User: The target is a MarR family DNA-binding transcriptional regulator from Succinivibrio, possibly a single domain of it.

Target sequence: MKHCIVALSSTLHRFAREFLERQLKENGLKGIVPSHGDILASLYQKQTLTMQELAGRINRTKATTTVLVDKLEKLELVSRVKSEKDSRVYLVSLTEKGKSYEQLFNQIAENMNSRVMNNLTEDEANLLENLLTRAISGFNK

Starting nanobody: QVQLQESGGGLVQAGGSLRLSCAVSGITFSDAIMYWYRQAPGKQRELVAIIFASGNTNYADSAKGRFTISRDNTKNTVYLQMDNLKPEDTAVYYCNAQEDDDNYWGQGTQVTVSS

Predicted complex (target, then binder):
């Protein structure tokens, strides 16, 4: 194969995931996987989201998203309540404890970004992101 | 068999300082996330400070700049240094240890700040 874009992207993603898992473990968050972090990141941007909105933001099924939210609720980082407007809809919100984790997750994200960008200039990073976006768009239908 | 024992509370004049300690046994302390909470009479218990297993910290707005959480993994102890104390800091202070899904609470230590 002349170009290794797909293989290199897969390798990068695997190392990034392993890095995130180590960062979480070092902070005492052994039961947390990167997908839990994606839910928290969504809630840091918008303090309350429906279960369906969360599933869409993290690109997972509603069933998988429910399992992830169940863990975060056990850790007391989020709470889940029925909407007053529509009792068929559950709203997921950060607890006080969940909000207090934002600084940690921001630091972990910055540590990841620094690791990825350590050998790239700003211009190279911007170009890489543009090129990857164009390559990804080749799979849109 | 998990035990959390707070100490260091007491009566202090406004502007004074106290250092709380919480000795922990029965868990792997170096892996635990440690918290200080407080509860004033007639109020809900509120988070004061967090120290993660890595040593990263976070503080409630009411504690920022005045309180410092720290840990000593060789002594299995978490500390809360409280400086420039105010009457509104009067509360029972609770140590809380989190090990994955499990939460353990101390009995609390009274802090009273007189004007």
């Amino acid at each position: 194969m002349k170009h290794c874009i797909v293989a290199l992207s897969s390798t990068l993603h695997r190392f990034a995931r392993e890095f995130l898992e180590r960062q979480l473990k070092e902070n005492g968050l052994k039961g947390i996987v990167p997908s839990h972090g994606d839910i928290l990141a969504s809630l840091y941007q918008k303090q309350t989201l429906t279960m369906q909105e969360l599933a869409g933001r993290i690109n997972r099924t509603k069933a998988t998203t429910t399992v992830l939210v169940d863990k975060l609720e056990k850790l007391e980082l989020v709470s889940r309540v029925k909407s007053e407007k529509d009792s068929r809809v559950y709203l997921v919100s950060l607890t006080e404890k969940g909000k207090s984790y934002e600084q940690l997750f921001n630091q972990i994200a910055e540590n990841m970004n620094s690791r990825v960008m350590n050998n790239l200039t700003e211009d190279e990073a911007n170009l890489l992101e543009n090129l990857l976006t164009r390559a990804i768009s080749g799979f849109n239908k | 068999q998990v035990q959390l024992q707070e100490s260091g509370g007491g009566l202090v004049q406004a502007g004074g300082s106290l250092r709380l300690s919480c000795a922990v046994s029965g868990i792997t302390f170096s892996d635990a996330i440690m918290y200080w909470y407080r509860q004033a009479p007639g109020k809900q218990r509120e988070l004061v400070a967090i120290i993660f297993a890595s040593g990263n910290t976070n503080y409630a707005d009411s504690a920022k700049g005045r309180f410092t959480i720290s840990r000593d993994n060789t002594k299995n102890t978490v500390y809360l240094q409280m400086d420039n104390l105010k009457p509104e800091d009067t509360a029972v202070y609770y140590c809380n240890a989190q090990e994955d899904d499990d939460n353990y609470w101390g009995q609390g230590t009274q802090v009273t700040v007189s004007s």

All structures and binding outcomes here come from computed predictions, not measurements.

Numbering sequentially along each chain, what does the nanobody substitution I33H do in CDR1?

Expert: It is predicted to bind far more weakly. Ile33 rests against the target's loop residues Gly28 and Leu29, and with histidine no reliable complex emerges. A polar ring probably suits this patch less than an aliphatic side chain.

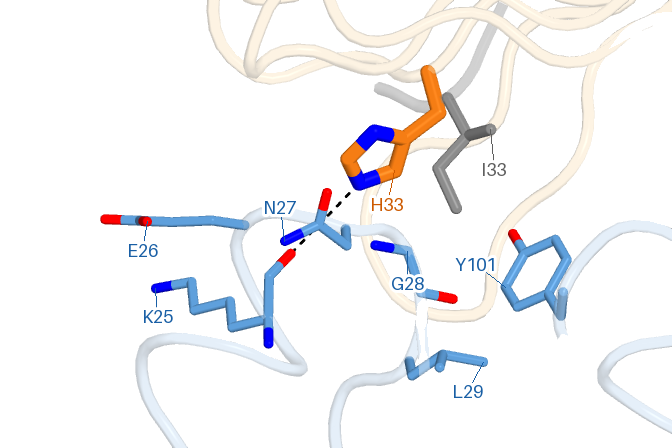
I33H near target Gly28 and Leu29, with the old side chain gray, the new one orange and target residues blue. Here and below, any dashes link polar atoms that lie close in one sampled model; some don't hold up in repeat predictions, and the text doesn't count them.

User: What about N58T in CDR2?

Expert: This variant is predicted to bind more tightly and becomes the best design so far. Thr58 keeps asparagine's hydrogen bond to the backbone of target Ser100 and also nestles against that residue. Its compact, branched shape may fit the helix more closely.

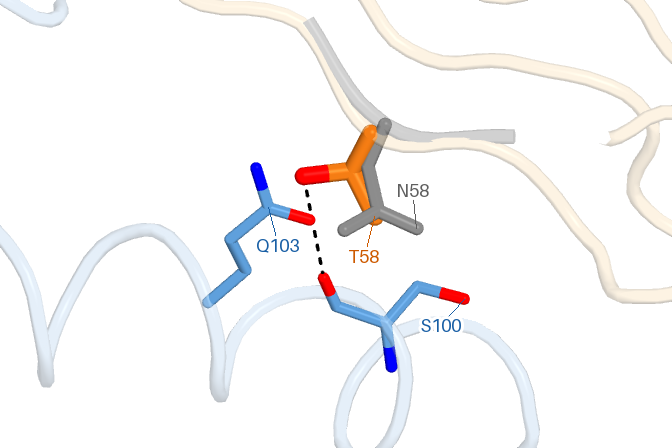
N58T with target Ser100 and Gln103.

User: And Y35E in CDR1?

Expert: Predicted binding is weaker, so Tyr35 stays. The tyrosine lies against target Lys97 and hydrogen bonds to target Tyr101. Glutamate forms a salt bridge with Lys97 but gives up that hydrogen bond. The binder also loses Leu47's packing against target Glu96 and Asp100's salt bridge to target Lys71, so the new charge pair apparently doesn't compensate.

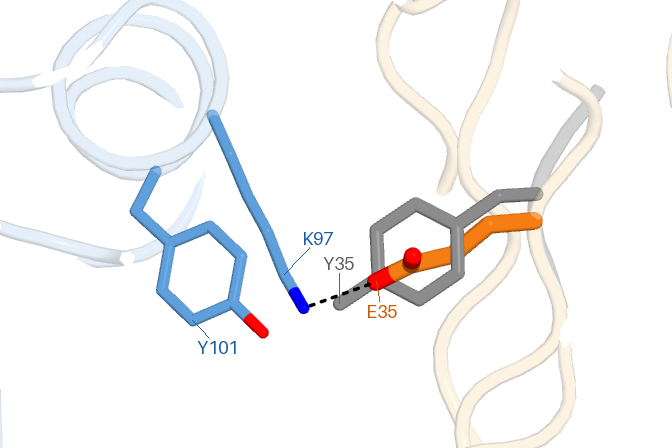
Y35E with target Lys97 and Tyr101.

User: How does F52T+A53Q in CDR2 fare?

Expert: The pair is predicted to bind much more weakly, with no dependable binding position. Phe52 normally touches target Asn27, Tyr101 and Leu104, while Ala53 sits against Asn27 and makes a backbone hydrogen bond with it. Losing the ring or crowding Asn27 could each be responsible.

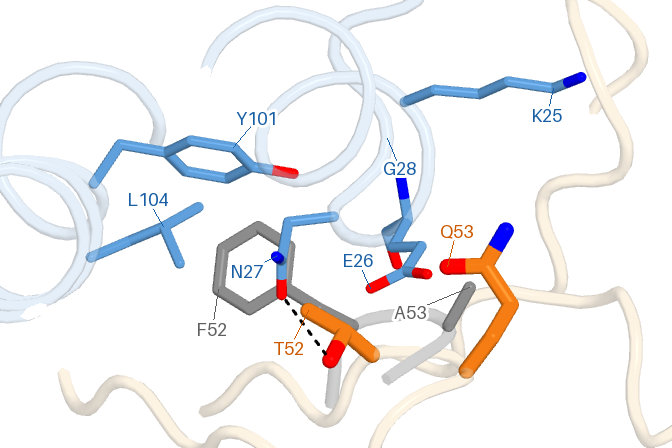
F52T+A53Q with target Asn27, Tyr101 and Leu104.

User: What happens with D100S in CDR3?

Expert: Predicted binding is about the same, and Asp100 is retained. Serine gives up the salt bridge to target Lys71 and only grazes Lys30 and Leu75. The bridge seems dispensable, perhaps because the binder's Asp101 also pairs with Lys71.

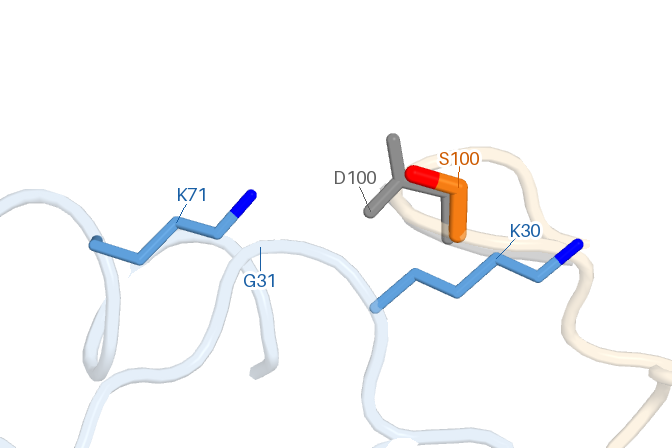
D100S with target Lys30, Gly31 and Lys71.

User: And I50F+S54I in CDR2?

Expert: Far weaker binding is predicted, and the complex cannot be modelled reliably. Ile50 had leaned on target Tyr101, while Ser54 hydrogen bonded to target Asn27 and the backbone of Glu26. Both replacements add bulk, so either might crowd the interface.

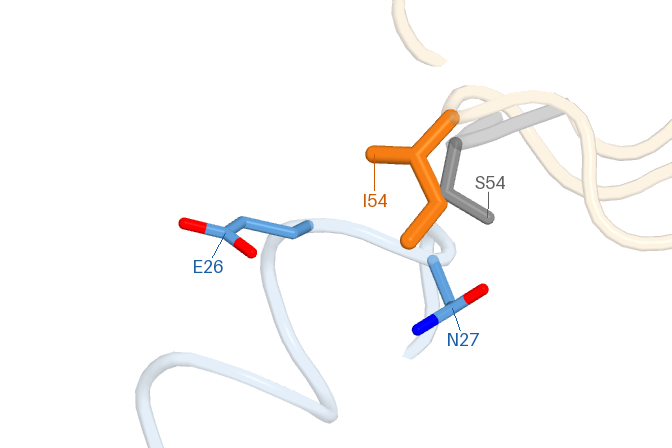
S54I laid onto the earlier pose, with target Glu26 and Asn27.

User: What does Y35M do?

Expert: It leaves predicted binding essentially unchanged and isn't carried forward. Methionine still lies along target Lys97 but cannot replace tyrosine's hydrogen bond to target Tyr101. Given the glutamate result, uncharged packing seems to matter more here than that bond.

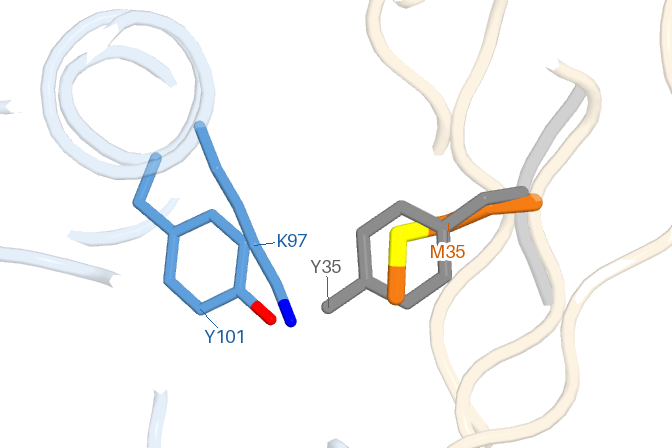
Y35M with target Lys97 and Tyr101.

User: How about D101Y in CDR3?

Expert: This is predicted to bind about as tightly as the best design so far, which stands. The new tyrosine keeps aspartate's contact with target Lys74 and adds Leu75, but loses the salt bridge to Lys71. The binder's Asp100 also loses its bridge, and Asp31 its packing against target Lys30. New nonpolar contact may offset these losses.

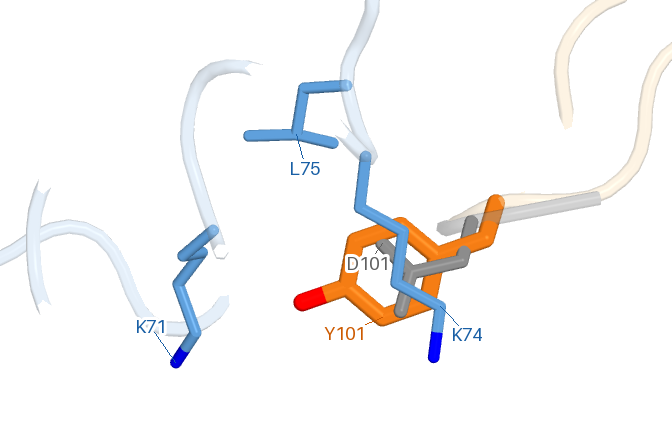
D101Y with target Lys71, Lys74 and Leu75.

User: What comes of I33H+S54F?

Expert: The prediction is for much weaker binding, without a trustworthy pose. The substitutions replace the side chains facing target Gly28 and Leu29, and Glu26 and Asn27, respectively. I33H did this much harm alone, so the step says little about phenylalanine.

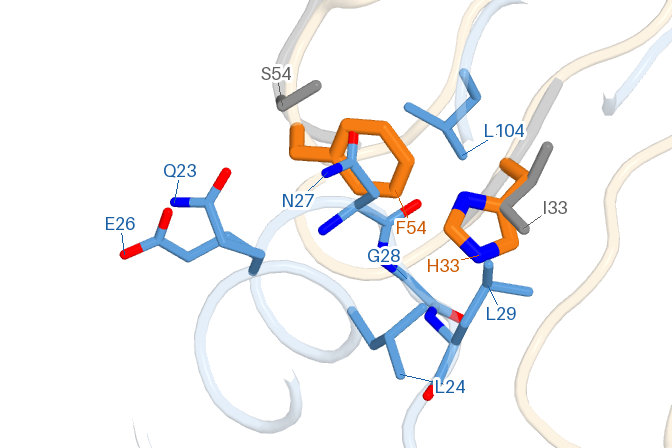
I33H+S54F laid onto the earlier pose, with target Glu26, Asn27, Gly28 and Leu29.

User: And D31N in CDR1?

Expert: Predicted binding holds steady, and Asp31 stays. Neutral asparagine loses the packing and salt bridge with target Lys30, merely brushing Gly28, and the binder's Asp100 bridge disappears too. These charge pairs appear to contribute little, perhaps because water competes for them.

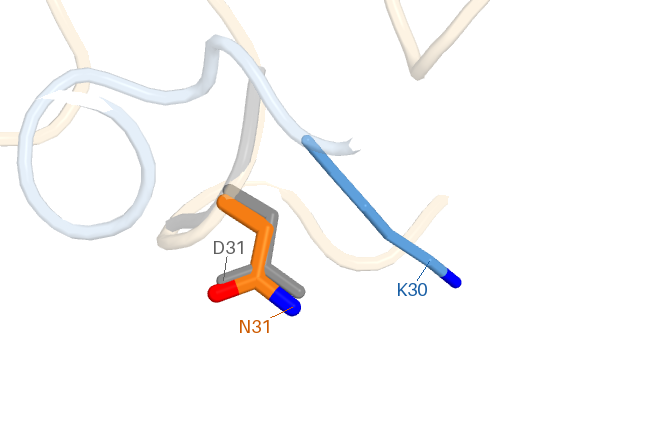
D31N with target Lys30.

User: What about S54Y+N103Q, in CDR2 and CDR3?

Expert: Together they are predicted to bind far more weakly. Tyr54 lies against target Glu26 but loses serine's hydrogen bonds to Glu26 and Asn27. The binder's Gln103 hydrogen bonds to target Glu76, which asparagine hardly reached, while Asp100 loses its salt bridge. Disruption around Asn27 is a plausible cause, though neither substitution is isolated.

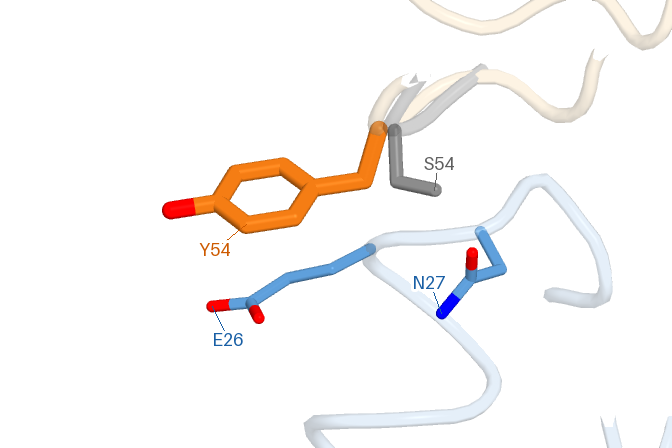
S54Y with target Glu26 and Asn27.

User: How does F52L fare?

Expert: Predicted binding weakens sharply, and no convincing complex forms. Leucine is hydrophobic too, so spanning target Asn27, Tyr101 and Leu104 probably takes phenylalanine's broad, flat ring.

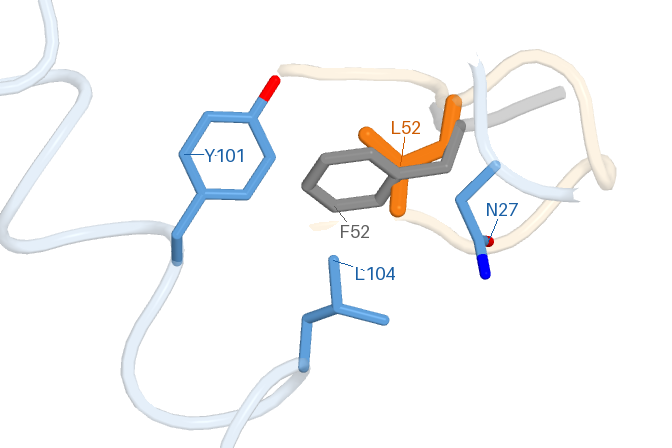
F52L with target Asn27, Tyr101 and Leu104.

User: And S54D?

Expert: It is predicted to bind much more weakly, with its placement left uncertain. Where serine hydrogen bonded to target Glu26 and Asn27, aspartate brings extra bulk and a negative charge that Glu26 may repel.

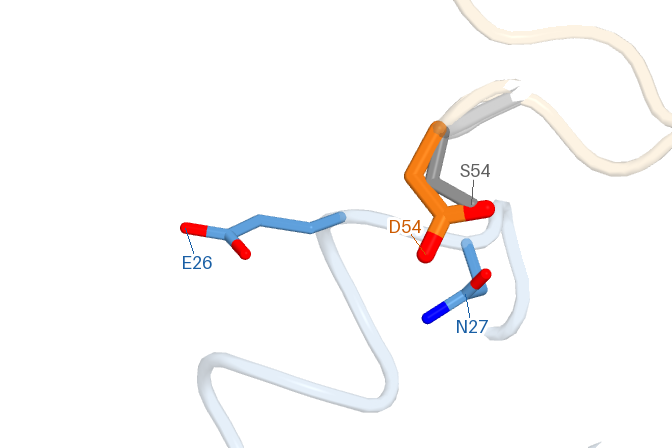
S54D laid onto the earlier pose, with target Glu26 and Asn27.

User: What does I50T+T57G in CDR2 do?

Expert: The pair is predicted to bind more tightly and joins N58T in the best design so far. Thr50 trades isoleucine's contact with target Tyr101 for a hydrogen bond to Ser100. Gly57, like the threonine before it, only skims target Gln103.

Elsewhere, the binder's Gln98 gains a hydrogen bond to the backbone of target Leu75, and its Asn103 gains one to Lys97. Its Asn56 lets go of target Asn27 and Leu104, and Thr58 stops packing against Ser100. The interface seems to resettle, and neither substitution can be credited alone.

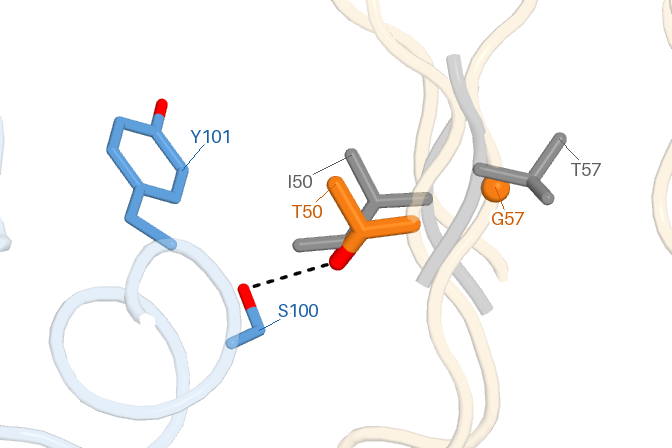
I50T+T57G with target Ser100 and Tyr101.

User: How about N96E+D100N in CDR3?

Expert: Binding is predicted to be far weaker. Asn96 had lightly touched target Lys97 and Asp100 had paired with Lys71, but neither replacement holds a lasting contact. The binder shifts, losing the hydrogen bonds from its Gln98 and Asn103. Since D100S was tolerated earlier, N96E is the likelier cause, though it isn't tested alone.

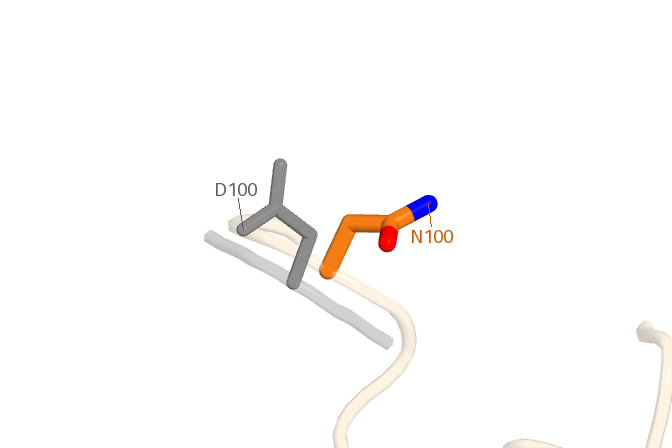
D100N with the old binder laid onto the new pose and no target residue close enough to draw.

User: And S54G?

Expert: Predicted binding is comparable, so Ser54 remains. In the best design so far, serine touches and hydrogen bonds to target Asn27, whereas glycine makes a backbone hydrogen bond with Glu26. Being small and uncharged seems to count for more than having the hydroxyl.

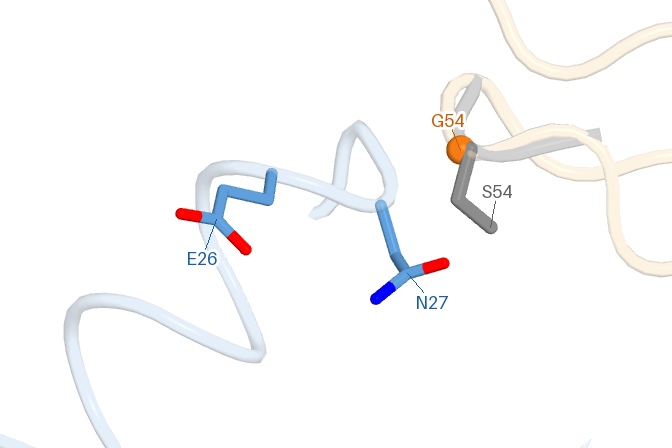
S54G with target Glu26 and Asn27.

User: What happens with D31M+Y35W?

Expert: This combination is predicted to bind much more weakly. Met31 loses the salt bridge to target Lys30 and only brushes Lys25 and Gly28. Trp35 still touches target Lys97 and Tyr101, but without tyrosine's hydrogen bond. The binder's Ser54 packing against Asn27 and Asp100 salt bridge also go. Earlier steps tolerated losing these polar contacts, so tryptophan's bulk may be responsible, though Met31 could contribute.

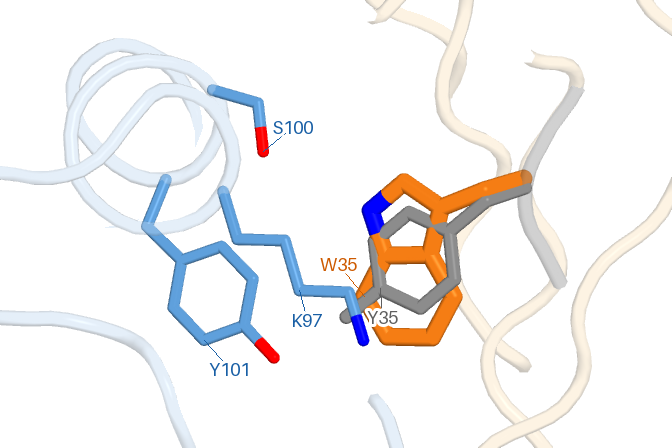
Y35W with target Lys97, Ser100 and Tyr101.

User: And A53G+Q98E, in CDR2 and CDR3?

Expert: Much weaker binding is predicted. Gly53 keeps the backbone hydrogen bond with target Asn27 but loses alanine's packing there, and Ser54 loses its packing too. Glu98 swaps glutamine's hydrogen bonds to target Leu75 and Lys97 for a salt bridge with Lys97. The binder's Leu47 also detaches from target Glu96. Either substitution could be loosening the fit.

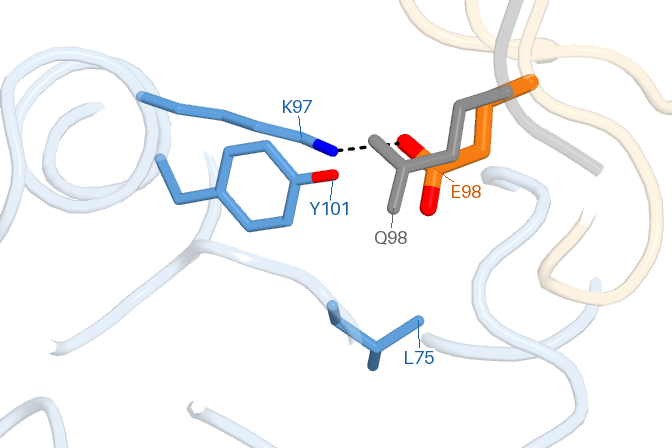
Q98E with target Leu75, Lys97 and Tyr101.

User: Which design comes out best overall?

Expert: The one carrying I50T+T57G+N58T. It has a confidently modelled interface and is predicted to bind far more tightly than the starting nanobody.

Final sequence: QVQLQESGGGLVQAGGSLRLSCAVSGITFSDAIMYWYRQAPGKQRELVATIFASGNGTYADSAKGRFTISRDNTKNTVYLQMDNLKPEDTAVYYCNAQEDDDNYWGQGTQVTVSS

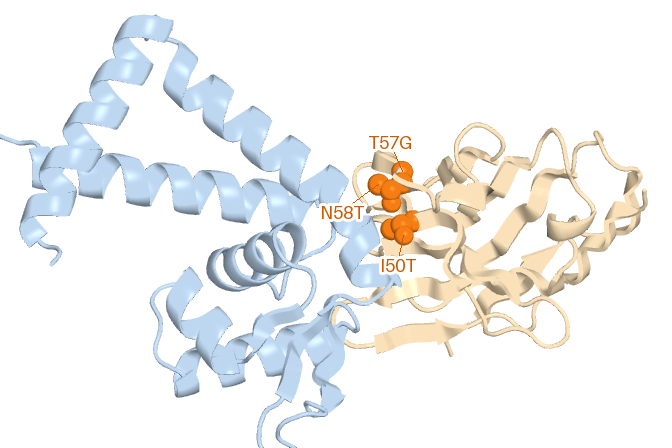
The final complex, with the target pale blue, the binder pale orange and changed side chains as orange spheres.

User: What does this target want from a binder?

Expert: The predictions favor a close fit around the target's stretch from Glu26 to Leu29 and its helix from Glu96 to Leu104. On the binder, that means aliphatic Ile33 against Gly28 and Leu29, aromatic Phe52 across Asn27, Tyr101 and Leu104, and a small, uncharged residue at 54. Ala53 is worth keeping, though it was only changed in pairs.

Along the helix, they favor tyrosine or methionine at binder position 35 and threonine at 58, plus Thr50 and Gly57 together. The binder's Leu47, Gln98 and Asn103 add hydrogen bonds in the best model. Its salt bridges from positions 31, 100 and 101 appear individually dispensable.

The predictions argue against histidine at 33, a smaller side chain at 52 and aspartate at 54, and less directly against bulk at 54. They also discourage adding glutamate near target Lys97: every variant that does so is predicted to bind more weakly, even when a salt bridge forms.